Changing a nanobody against a Fusobacterium cupin

The target is a cupin from Fusobacterium, or possibly one domain of it.

Target sequence: MVKNAEDLIEISRENAFGGLGSLYIVDYLSEKECKGKLNFLRRLRLEPGSSLGEHSHTSNFEIYFILKGEGLLIDDGIEKKVGVGDMIYTADGASHSLINQGVEDLEFLAFIIPE

Starting nanobody: EVQLVESGGGLVQPGGSLRLSCAASDYTFKIYIMGWYRQAPGKGREFVAAINDEGRTFYADSVKGRFTISRDNSKNTVYLQMNSLRAEDTAVYYCAALALVGRVRAYWGQGTQVTVSS

The two are predicted to dock like this:
Amino acid sequence: MVKNAEDLIEISRENAFGGLGSLYIVDYLSEKECKGKLNFLRRLRLEPGSSLGEHSHTSNFEIYFILKGEGLLIDDGIEKKVGVGDMIYTADGASHSLINQGVEDLEFLAFIIPE
Amino acid sequence: EVQLVESGGGLVQPGGSLRLSCAASDYTFKIYIMGWYRQAPGKGREFVAAINDEGRTFYADSVKGRFTISRDNSKNTVYLQMNSLRAEDTAVYYCAALALVGRVRAYWGQGTQVTVSS
């Protein structure tokens, strides 16, 4: 099965997790397709000046994989610069937020695996 | 808690100018981005302009060339110079800040009314 890029639907969510600006979301998989093994597989996009607010992962883990642009990750209060090819792993009650302080869109894959 | 206090709103004729300011209540927390959003009656809140902690500015297309955002980091204060005002700029203008106070999240002021009318 192939899902063509031109057929994917992007939605937006303002102030995601209490952040600033809009988060744009493409869901790649339906709930049925996740088969209880993933919560989701998404491509996420933050416009310049936008952010995800801080949130935590207590009974799952989340992976971001940076596809385009660069960002500032706040990883349990510690600032870390991230860019294309970087992978971010958040689990075990840890929290994170992600800020696009750059001039281009910050795009990343995100998926959550339940424990 | 971060408190944001806006000032400088008012009534102005089309083509006129106003300068908004917003001061954060406390400088002990890290502010990543400060900026302005606006809300006209019956509409959602929309982005206007923002500035980050390195001085990089971001503008909505509808205000580029007319509005200028600036920041005085020594006072945690942001300014919005609004020139060539139009009737469609009429709204309540809200200051916003993305700050780390225990956790990273956005904080909002109470708003200041800007009215552009003949």

The site combines strands carrying Ile74, Glu79 and Ile99 with loops carrying Leu20, Glu54 and Gln101. Numbering runs sequentially along each chain, without an antibody scheme. All structures and outcomes here are computed, so real binding may differ.

Each round changes the incumbent, the best design so far. Changed residues are the binder's, and the residues they touch are the target's.

Round 1. Q: Glycine goes in place of Ile33 (CDR1), which touches target Leu20 and Gly49, and alanine in place of Leu98 (CDR3), which touches Leu20 and Ile99. Beneficial, detrimental or neutral? A: Strongly detrimental to predicted binding. No reliable pose emerges, perhaps because both changes strip hydrophobic cover from Leu20.

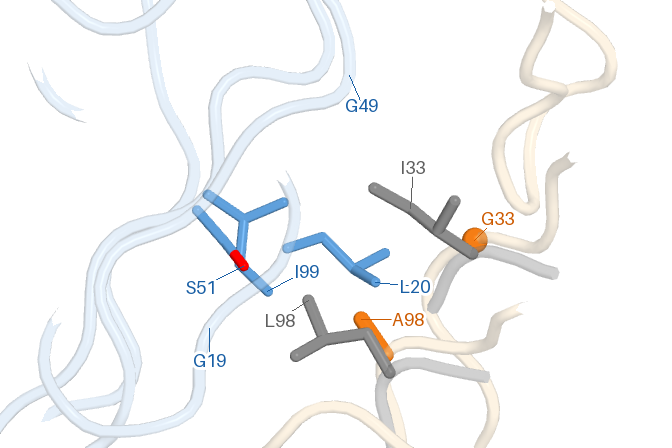
Glycine 33 and alanine 98 near target Leu20, Gly49 and Ile99, with old side chains gray, new ones orange and target residues blue. Here and below, any dashes link polar atoms that lie close in one sampled model; only those that persist from model to model count as bonds in the text.

Round 2. Q: Asparagine goes in place of Ile33, beside target Leu20, serine in place of Asn52 (CDR2), which grazes Gln101, and arginine in place of Leu100 (CDR3), which grazes Glu54. Could the hold tighten? A: No, a far looser hold is predicted. The pose is uncertain. A polar amide may suit Leu20 poorly, though no change is tested alone.

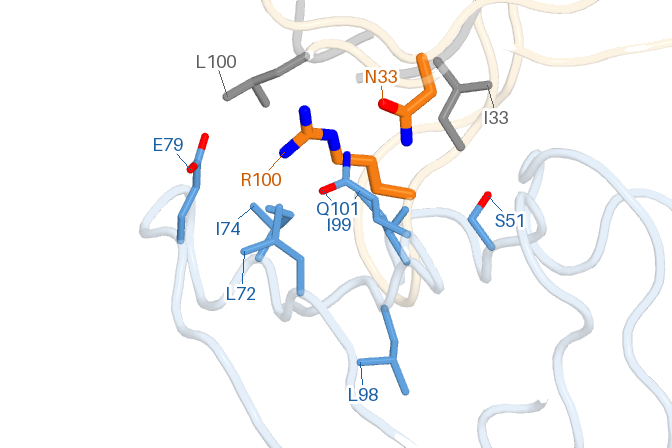
Asparagine 33 and arginine 100, overlaid on the earlier pose, with target Ile74, Glu79 and Ile99.

Round 3. Q: Is glycine in place of Ile33, with lysine in place of Leu98, both neighbours of target Leu20, bad news? A: Yes, predicted binding suffers badly. The binder finds no convincing position. Lysine would bring charge into a greasy patch, but the glycine could account for the loss too.

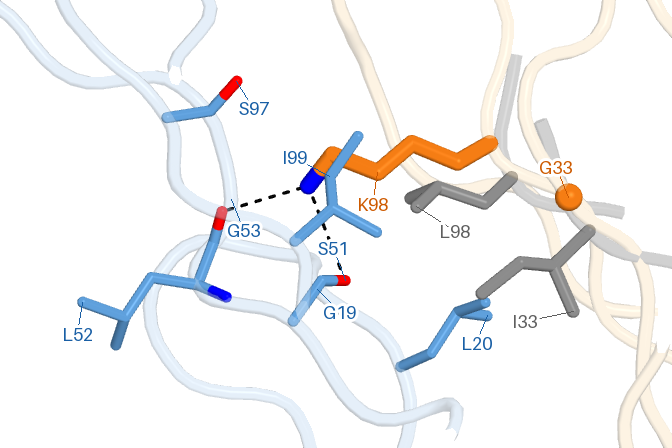
Glycine 33 and lysine 98 near target Leu20, Ser51 and Ile99.

Round 4. Q: Which label fits asparagine in place of Leu98, which touches target Leu20 and Ile99, with tyrosine in place of Gly102 (CDR3), which skims Glu54? A: Detrimental, as modelled. Asn98 keeps Leu20 but loses Ile99, and Tyr102 still only skims Glu54. Binder Ile33 reaches Ile99 and binder Asn52 hydrogen-bonds to the Gln101 backbone, yet these apparently cannot make up for leucine's hydrophobic fit.

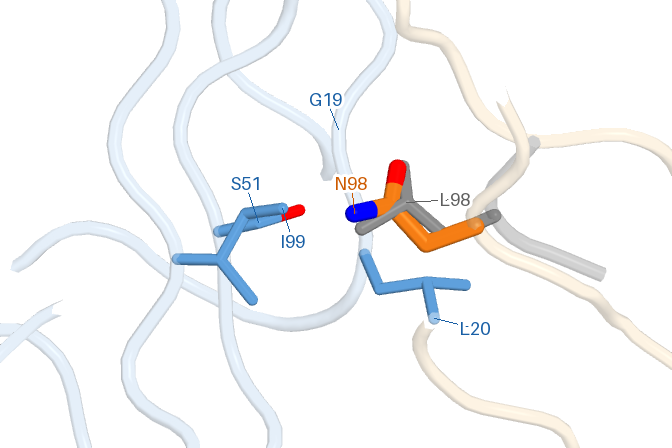
Asparagine in place of Leu98, near target Leu20 and Ile99.

Round 5. Q: Glycine goes in place of Asp53 (CDR2), which hydrogen-bonds to target Gln101, isoleucine in place of Leu98, against Leu20 and Ile99, and tyrosine in place of Arg103 (CDR3), against Glu54. Might it grip harder? A: No, the predicted grip loosens. With no dependable pose, the cause stays open: glycine cannot make the side-chain bond, and isoleucine branches closer to the backbone than leucine.

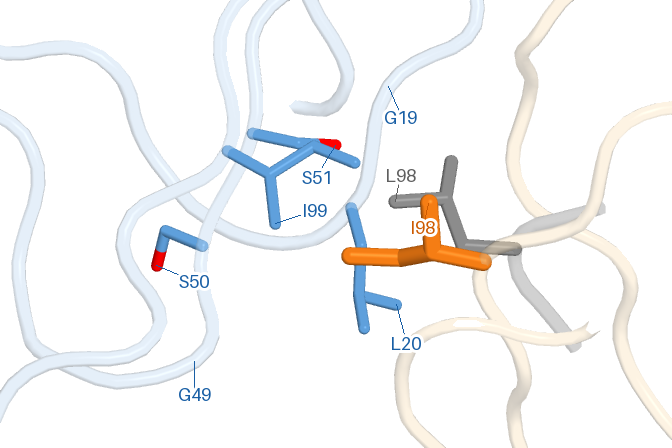
Isoleucine in place of Leu98, near target Leu20, Ser51 and Ile99.

Round 6. Q: In CDR3, methionine goes in place of Leu98, beside target Leu20, isoleucine in place of Val104, and threonine in place of Arg105, which brushes Gly18. Val104 touches Ile74 and Ser97 while its backbone bonds to Glu54. Does binding suffer? A: Yes, severely, in the prediction. The placement is unreliable. Positions 98 and 104 stay hydrophobic, so shape may matter as well as greasiness.

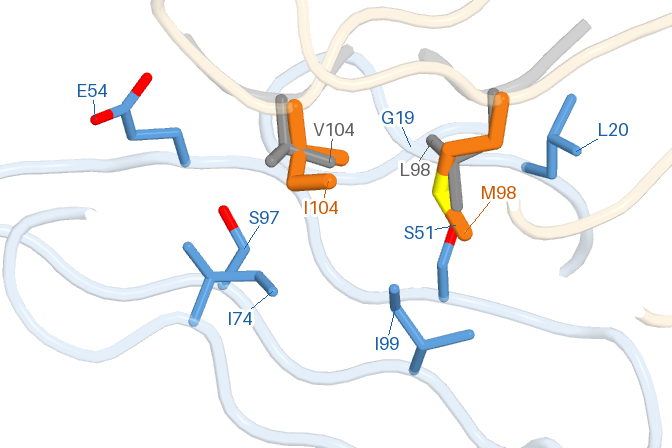
Methionine 98 and isoleucine 104 near target Leu20, Glu54, Ile74 and Ile99.

Round 7. Q: Isoleucine goes in place of Leu98, beside target Leu20, and aspartate in place of Val104, beside Glu54 and Ile74. Helpful, harmful or neutral? A: Very harmful to predicted binding. No pose is trustworthy. Aspartate would set a negative charge near acidic Glu54, a plausible contributor.

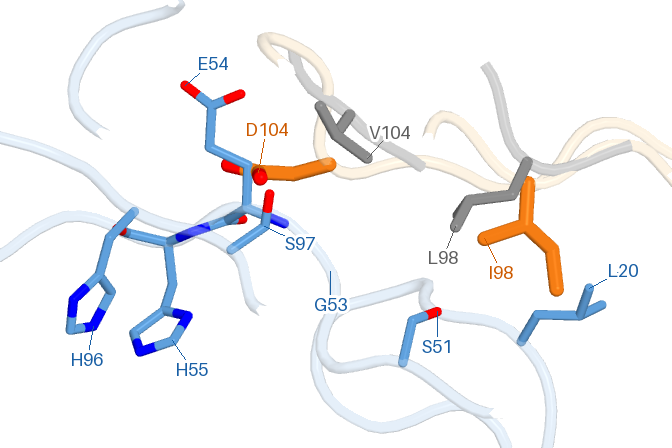
Isoleucine 98 and aspartate 104, overlaid on the earlier pose, with target Leu20, Glu54 and Ser97.

Round 8. Q: Tryptophan goes in place of Tyr32 (CDR1), which touches target Leu72, Ile74 and Ile99 and hydrogen-bonds to Glu79. Arginine goes in place of Leu100, which grazes Glu54. Could the hold tighten? A: Yes, a tighter hold is predicted, and both changes enter the incumbent. Trp32 gives up Leu72 but retains Ile74, Ile99 and the Glu79 bond. Arg100 forms a salt bridge with Glu54 and meets Gly77, while binder Arg103 gains a bond to the Phe17 backbone. Charge pairing and a broader ring may both help. Arg100 also appears in round 2, so it evidently cannot offset its companions there.

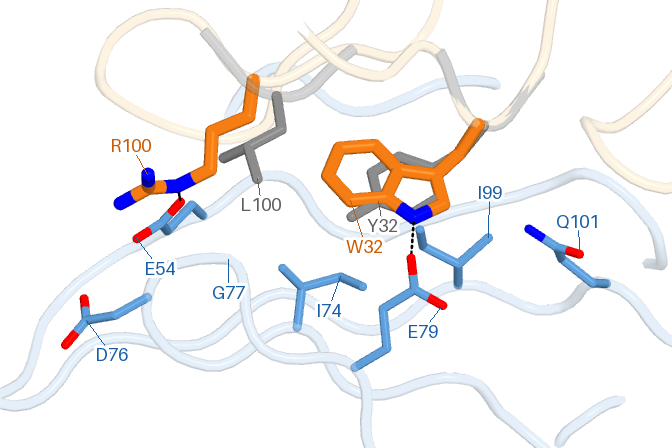
Tryptophan 32 and arginine 100 near target Glu54, Ile74, Gly77, Glu79 and Ile99.

Round 9. Q: Tryptophan goes in place of Ala96 (CDR3), at the edge of target Leu20, asparagine in place of Arg100, paired with Glu54, and isoleucine in place of Ala106 (CDR3), which touches Leu20 and bonds backbone to backbone with Gly18. Bad news? A: Yes, predicted binding falls steeply. The pose is unresolved. The charge pair is forfeited, and the larger side chains may crowd Leu20.

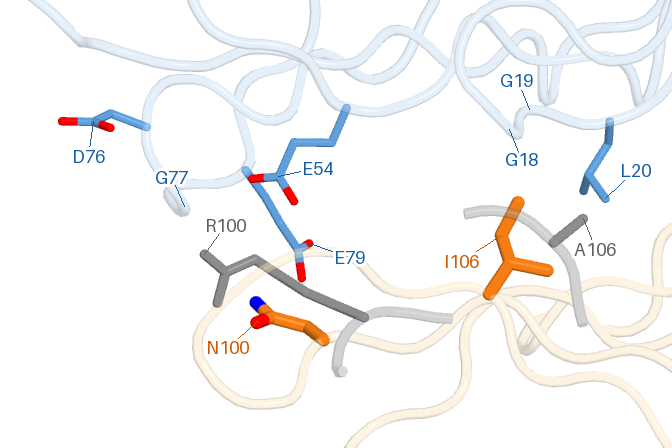
Asparagine 100 and isoleucine 106 near target Gly18, Leu20 and Glu54.

Round 10. Q: Alanine goes in place of Ile33 and isoleucine in place of Leu98, both touching target Leu20 and Ile99, and tyrosine in place of Phe58 (CDR2), which lies against Pro48, Gly49 and Gln101. Which label applies? A: Strongly detrimental, as computed. No credible pose appears. Disturbing the hydrophobic pair again could suffice, so the tyrosine cannot be judged.

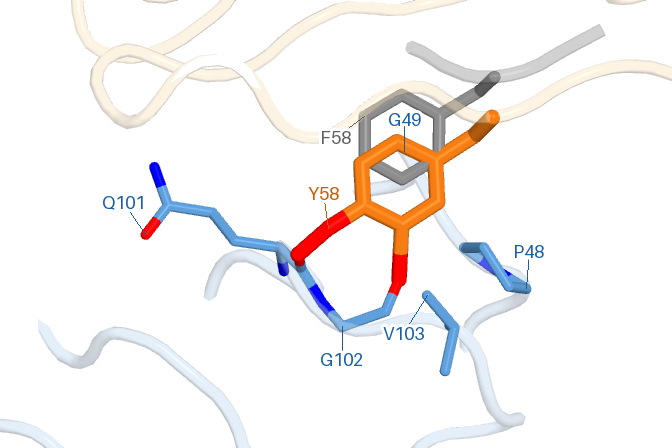
Tyrosine in place of Phe58, near target Pro48, Gly49 and Gln101.

Round 11. Q: Glutamine goes in place of Arg56 (CDR2), which touches target Val103 and bonds to the Gln101 backbone, tyrosine in place of Ala96, near Leu20, and glutamine in place of Gly102, near Glu54. A firmer hold? A: No, a much weaker one is expected. The model cannot place the binder securely. As in round 9, a ring at 96 may be too bulky.

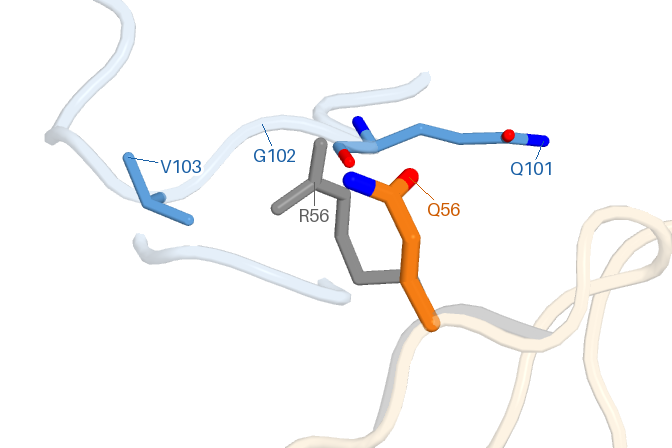
Glutamine in place of Arg56, overlaid on the earlier pose, with target Gln101 and Val103.

Round 12. Q: Serine goes in place of Asn52 and threonine in place of Arg56, both hydrogen-bonded to target Gln101, and lysine in place of Arg103, which bonds to the Phe17 and Glu54 backbones. Does binding suffer? A: No, predicted binding rises, and the incumbent takes all three changes. Those hydrogen bonds vanish: Ser52 rests against Gln101, Thr56 only brushes Gln101 and Val103, and Lys103 lies along Glu54. Binder Asp53 now bonds to Gln101, and binder Leu98 reaches Ser51. Smaller CDR2 side chains may let the surfaces settle, but the contacts do not clearly explain the gain.

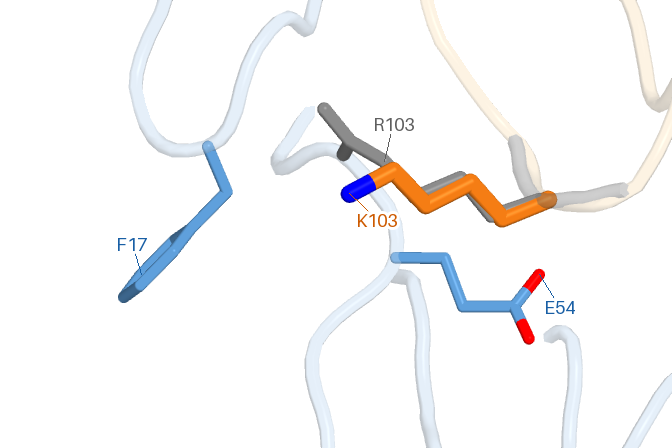
Lysine in place of Arg103, near target Phe17 and Glu54.

Round 13. Q: Proline goes in place of Lys30 (CDR1), salt-bridged to target Glu79, and alanine in place of Lys103, against Glu54. Beneficial, detrimental or neutral? A: Neutral in the prediction, so the incumbent stays. Pro30 hardly reaches Glu79, while Ala103 still meets Glu54. The binder's own Glu54 pairs with target Lys81, and binder Trp32 reaches Leu72. Both lysines seem dispensable, though these new contacts may compensate.

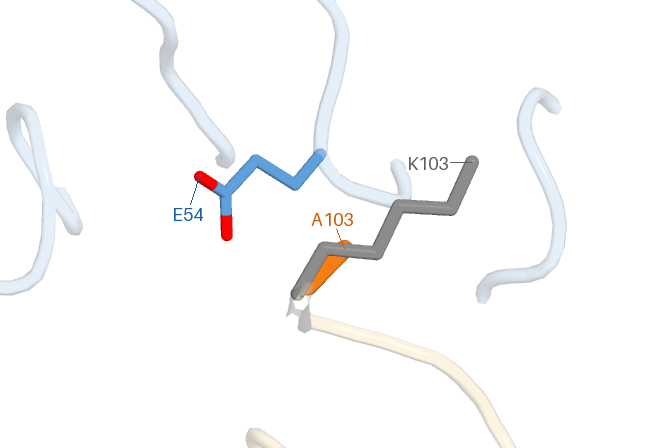
Alanine in place of Lys103, beside target Glu54.

Round 14. Q: Glutamate goes in place of Asp53, bonded to target Gln101, and glycine in place of Ala106, which touches Leu20 and bonds to Gly18. Could the hold tighten? A: No, the predicted hold stays similar, and neither change is kept. Both bonds survive, which may explain the tolerance, although Glu53 nears the like charge of Glu79. Leu20 loses contact with binder positions 33, 37 and 106 but gains Ala96.

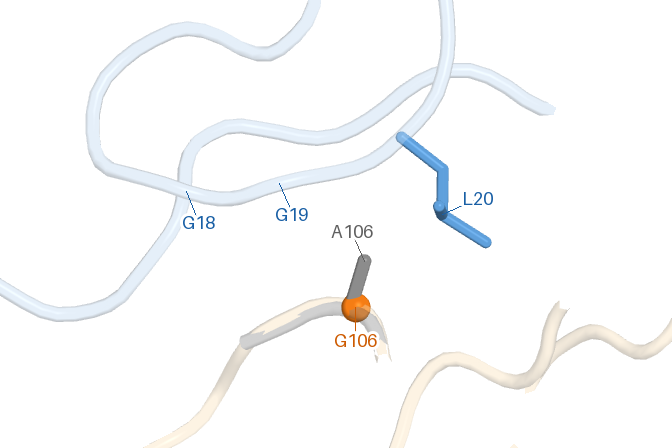
Glycine in place of Ala106, near target Gly18, Gly19 and Leu20.

Round 15. Q: Is serine in place of Asp53, bonded to target Gln101, with proline in place of Arg100, paired with Glu54, bad news? A: Yes, predicted binding drops sharply. No firm pose remains. Proline removes the positive charge and may distort CDR3, while serine may fall short of Gln101.

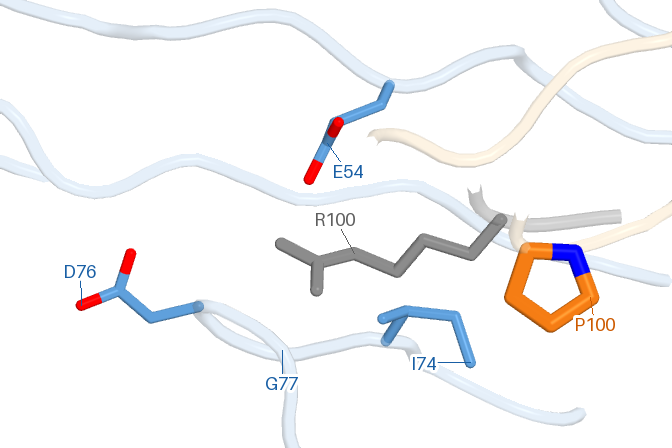
Proline in place of Arg100, near target Glu54 and Gly77.

Round 16. Q: Leucine goes in place of Ile33, which touches target Leu20, Gly49 and Ile99, and tyrosine in place of Ala96, at the edge of Leu20. Helpful, harmful or neutral? A: Very harmful, as modelled. Tyr96 meets Leu20 and binder Trp32 gains Leu72, but Leu33 loses Ile99 and binder Leu98 loses Ser51. The ring may push its neighbours out of position, or leucine may simply fit less well.

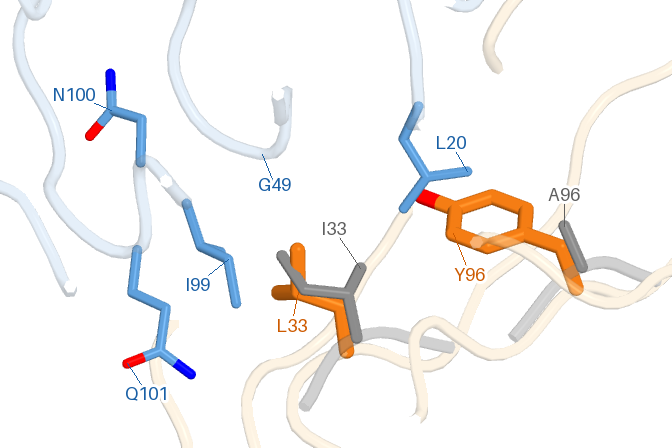
Leucine 33 and tyrosine 96 near target Leu20, Gly49 and Ile99.

Round 17. Q: Tyrosine goes in place of Lys30, salt-bridged to target Glu79, and threonine in place of Arg105, against Gly18. Might it grip harder? A: No, a looser grip is predicted. Tyr30 only skims Glu79, and Thr105 bonds to the Gly18 backbone. Round 13 loses the same bridge at no net cost, so that loss alone is a doubtful explanation.

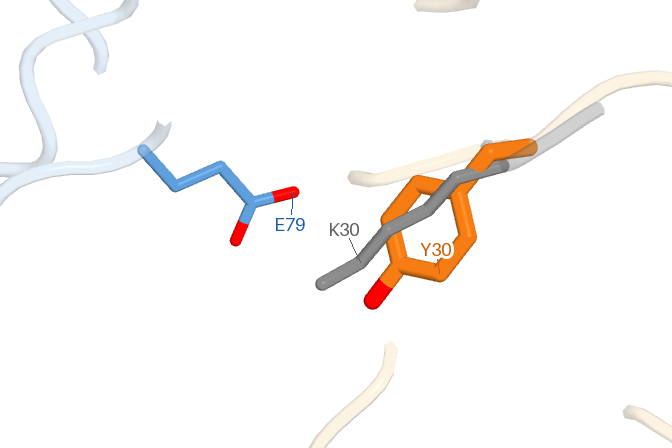
Tyrosine in place of Lys30, beside target Glu79.

Round 18. Q: Tyrosine goes in place of Trp32, against target Ile74, Glu79 and Ile99, glutamate in place of Thr56, which brushes Gln101 and Val103, and alanine in place of Val104, against Glu54, Ile74 and Ser97. Does binding suffer? A: Yes, greatly, in the prediction. The pose is in doubt. Shrinking both side chains at Ile74 may leave it poorly covered, though the glutamate could contribute.

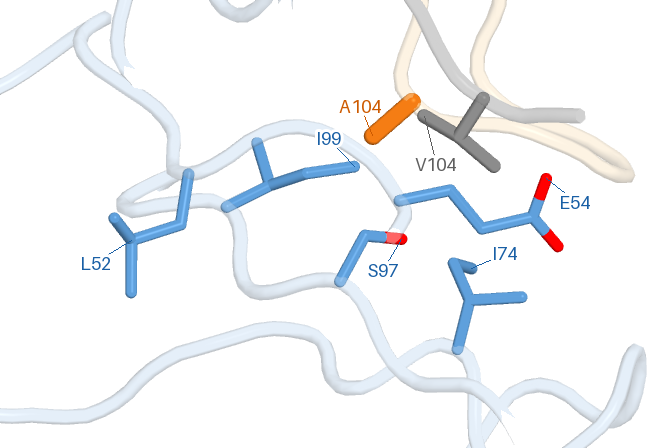
Alanine in place of Val104, near target Glu54, Ile74 and Ser97.

Round 19. Q: Lysine goes in place of Trp32, against target Ile74, Glu79 and Ile99, asparagine in place of Lys103, against Glu54, and histidine in place of Val104, against Glu54, Ile74 and Ser97. Which label fits? A: Strongly detrimental to predicted binding. Lys32 pairs with Glu79 and touches Leu72 and Ile99, but leaves Ile74. Asn103 still meets Glu54. His104 keeps the backbone bonds and Ile74 but loses Ser97. A new salt bridge apparently cannot replace close hydrophobic packing.

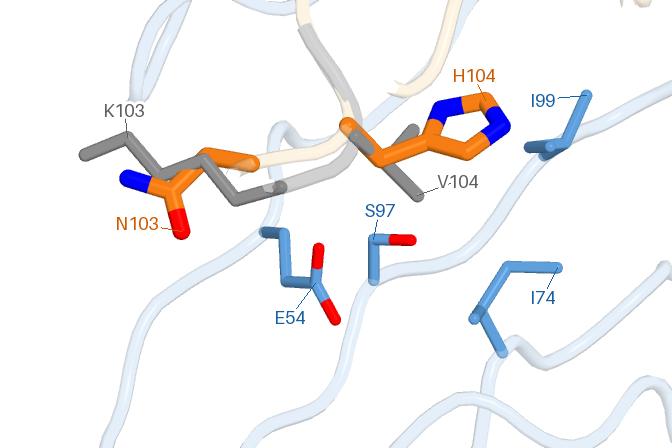
Asparagine 103 and histidine 104 near target Glu54, Ile74 and Ser97.

The best design comes from round 12 and carries Trp32, Ser52, Thr56, Arg100 and Lys103. Its predicted binding is far better than the start's, with moderate confidence in the interface.

Final nanobody: EVQLVESGGGLVQPGGSLRLSCAASDYTFKIWIMGWYRQAPGKGREFVAAISDEGTTFYADSVKGRFTISRDNSKNTVYLQMNSLRAEDTAVYYCAALARVGKVRAYWGQGTQVTVSS

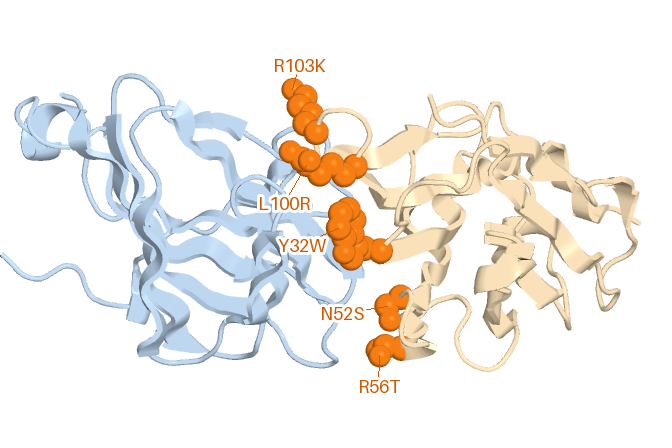
The final complex, with the target pale blue, the binder pale orange and the side chains that differ from the start as orange spheres.

What does this target want? The predictions favor binder Ile33 and Leu98 over target Leu20 and Ile99, with Trp32 and Val104 covering target Ile74. Binder Phe58 lies against target Pro48 and Gly49, and framework Tyr37 and Trp108 flank Leu20. Around this core, they favor arginine at 100 for target Glu54, a hydrogen-bond donor at 32 for Glu79, an acidic side chain at 53 for Gln101, and backbone bonds from 104 and 106 to target Glu54 and Gly18. Small polar residues at 52 and 56 fit, and position 103 looks tolerant.

The predictions disfavor rings at 96, loss of Arg100, and replacements at 33, 98 or 104, even similar hydrophobic ones. Every round combines changes, so each single-position preference remains an inference.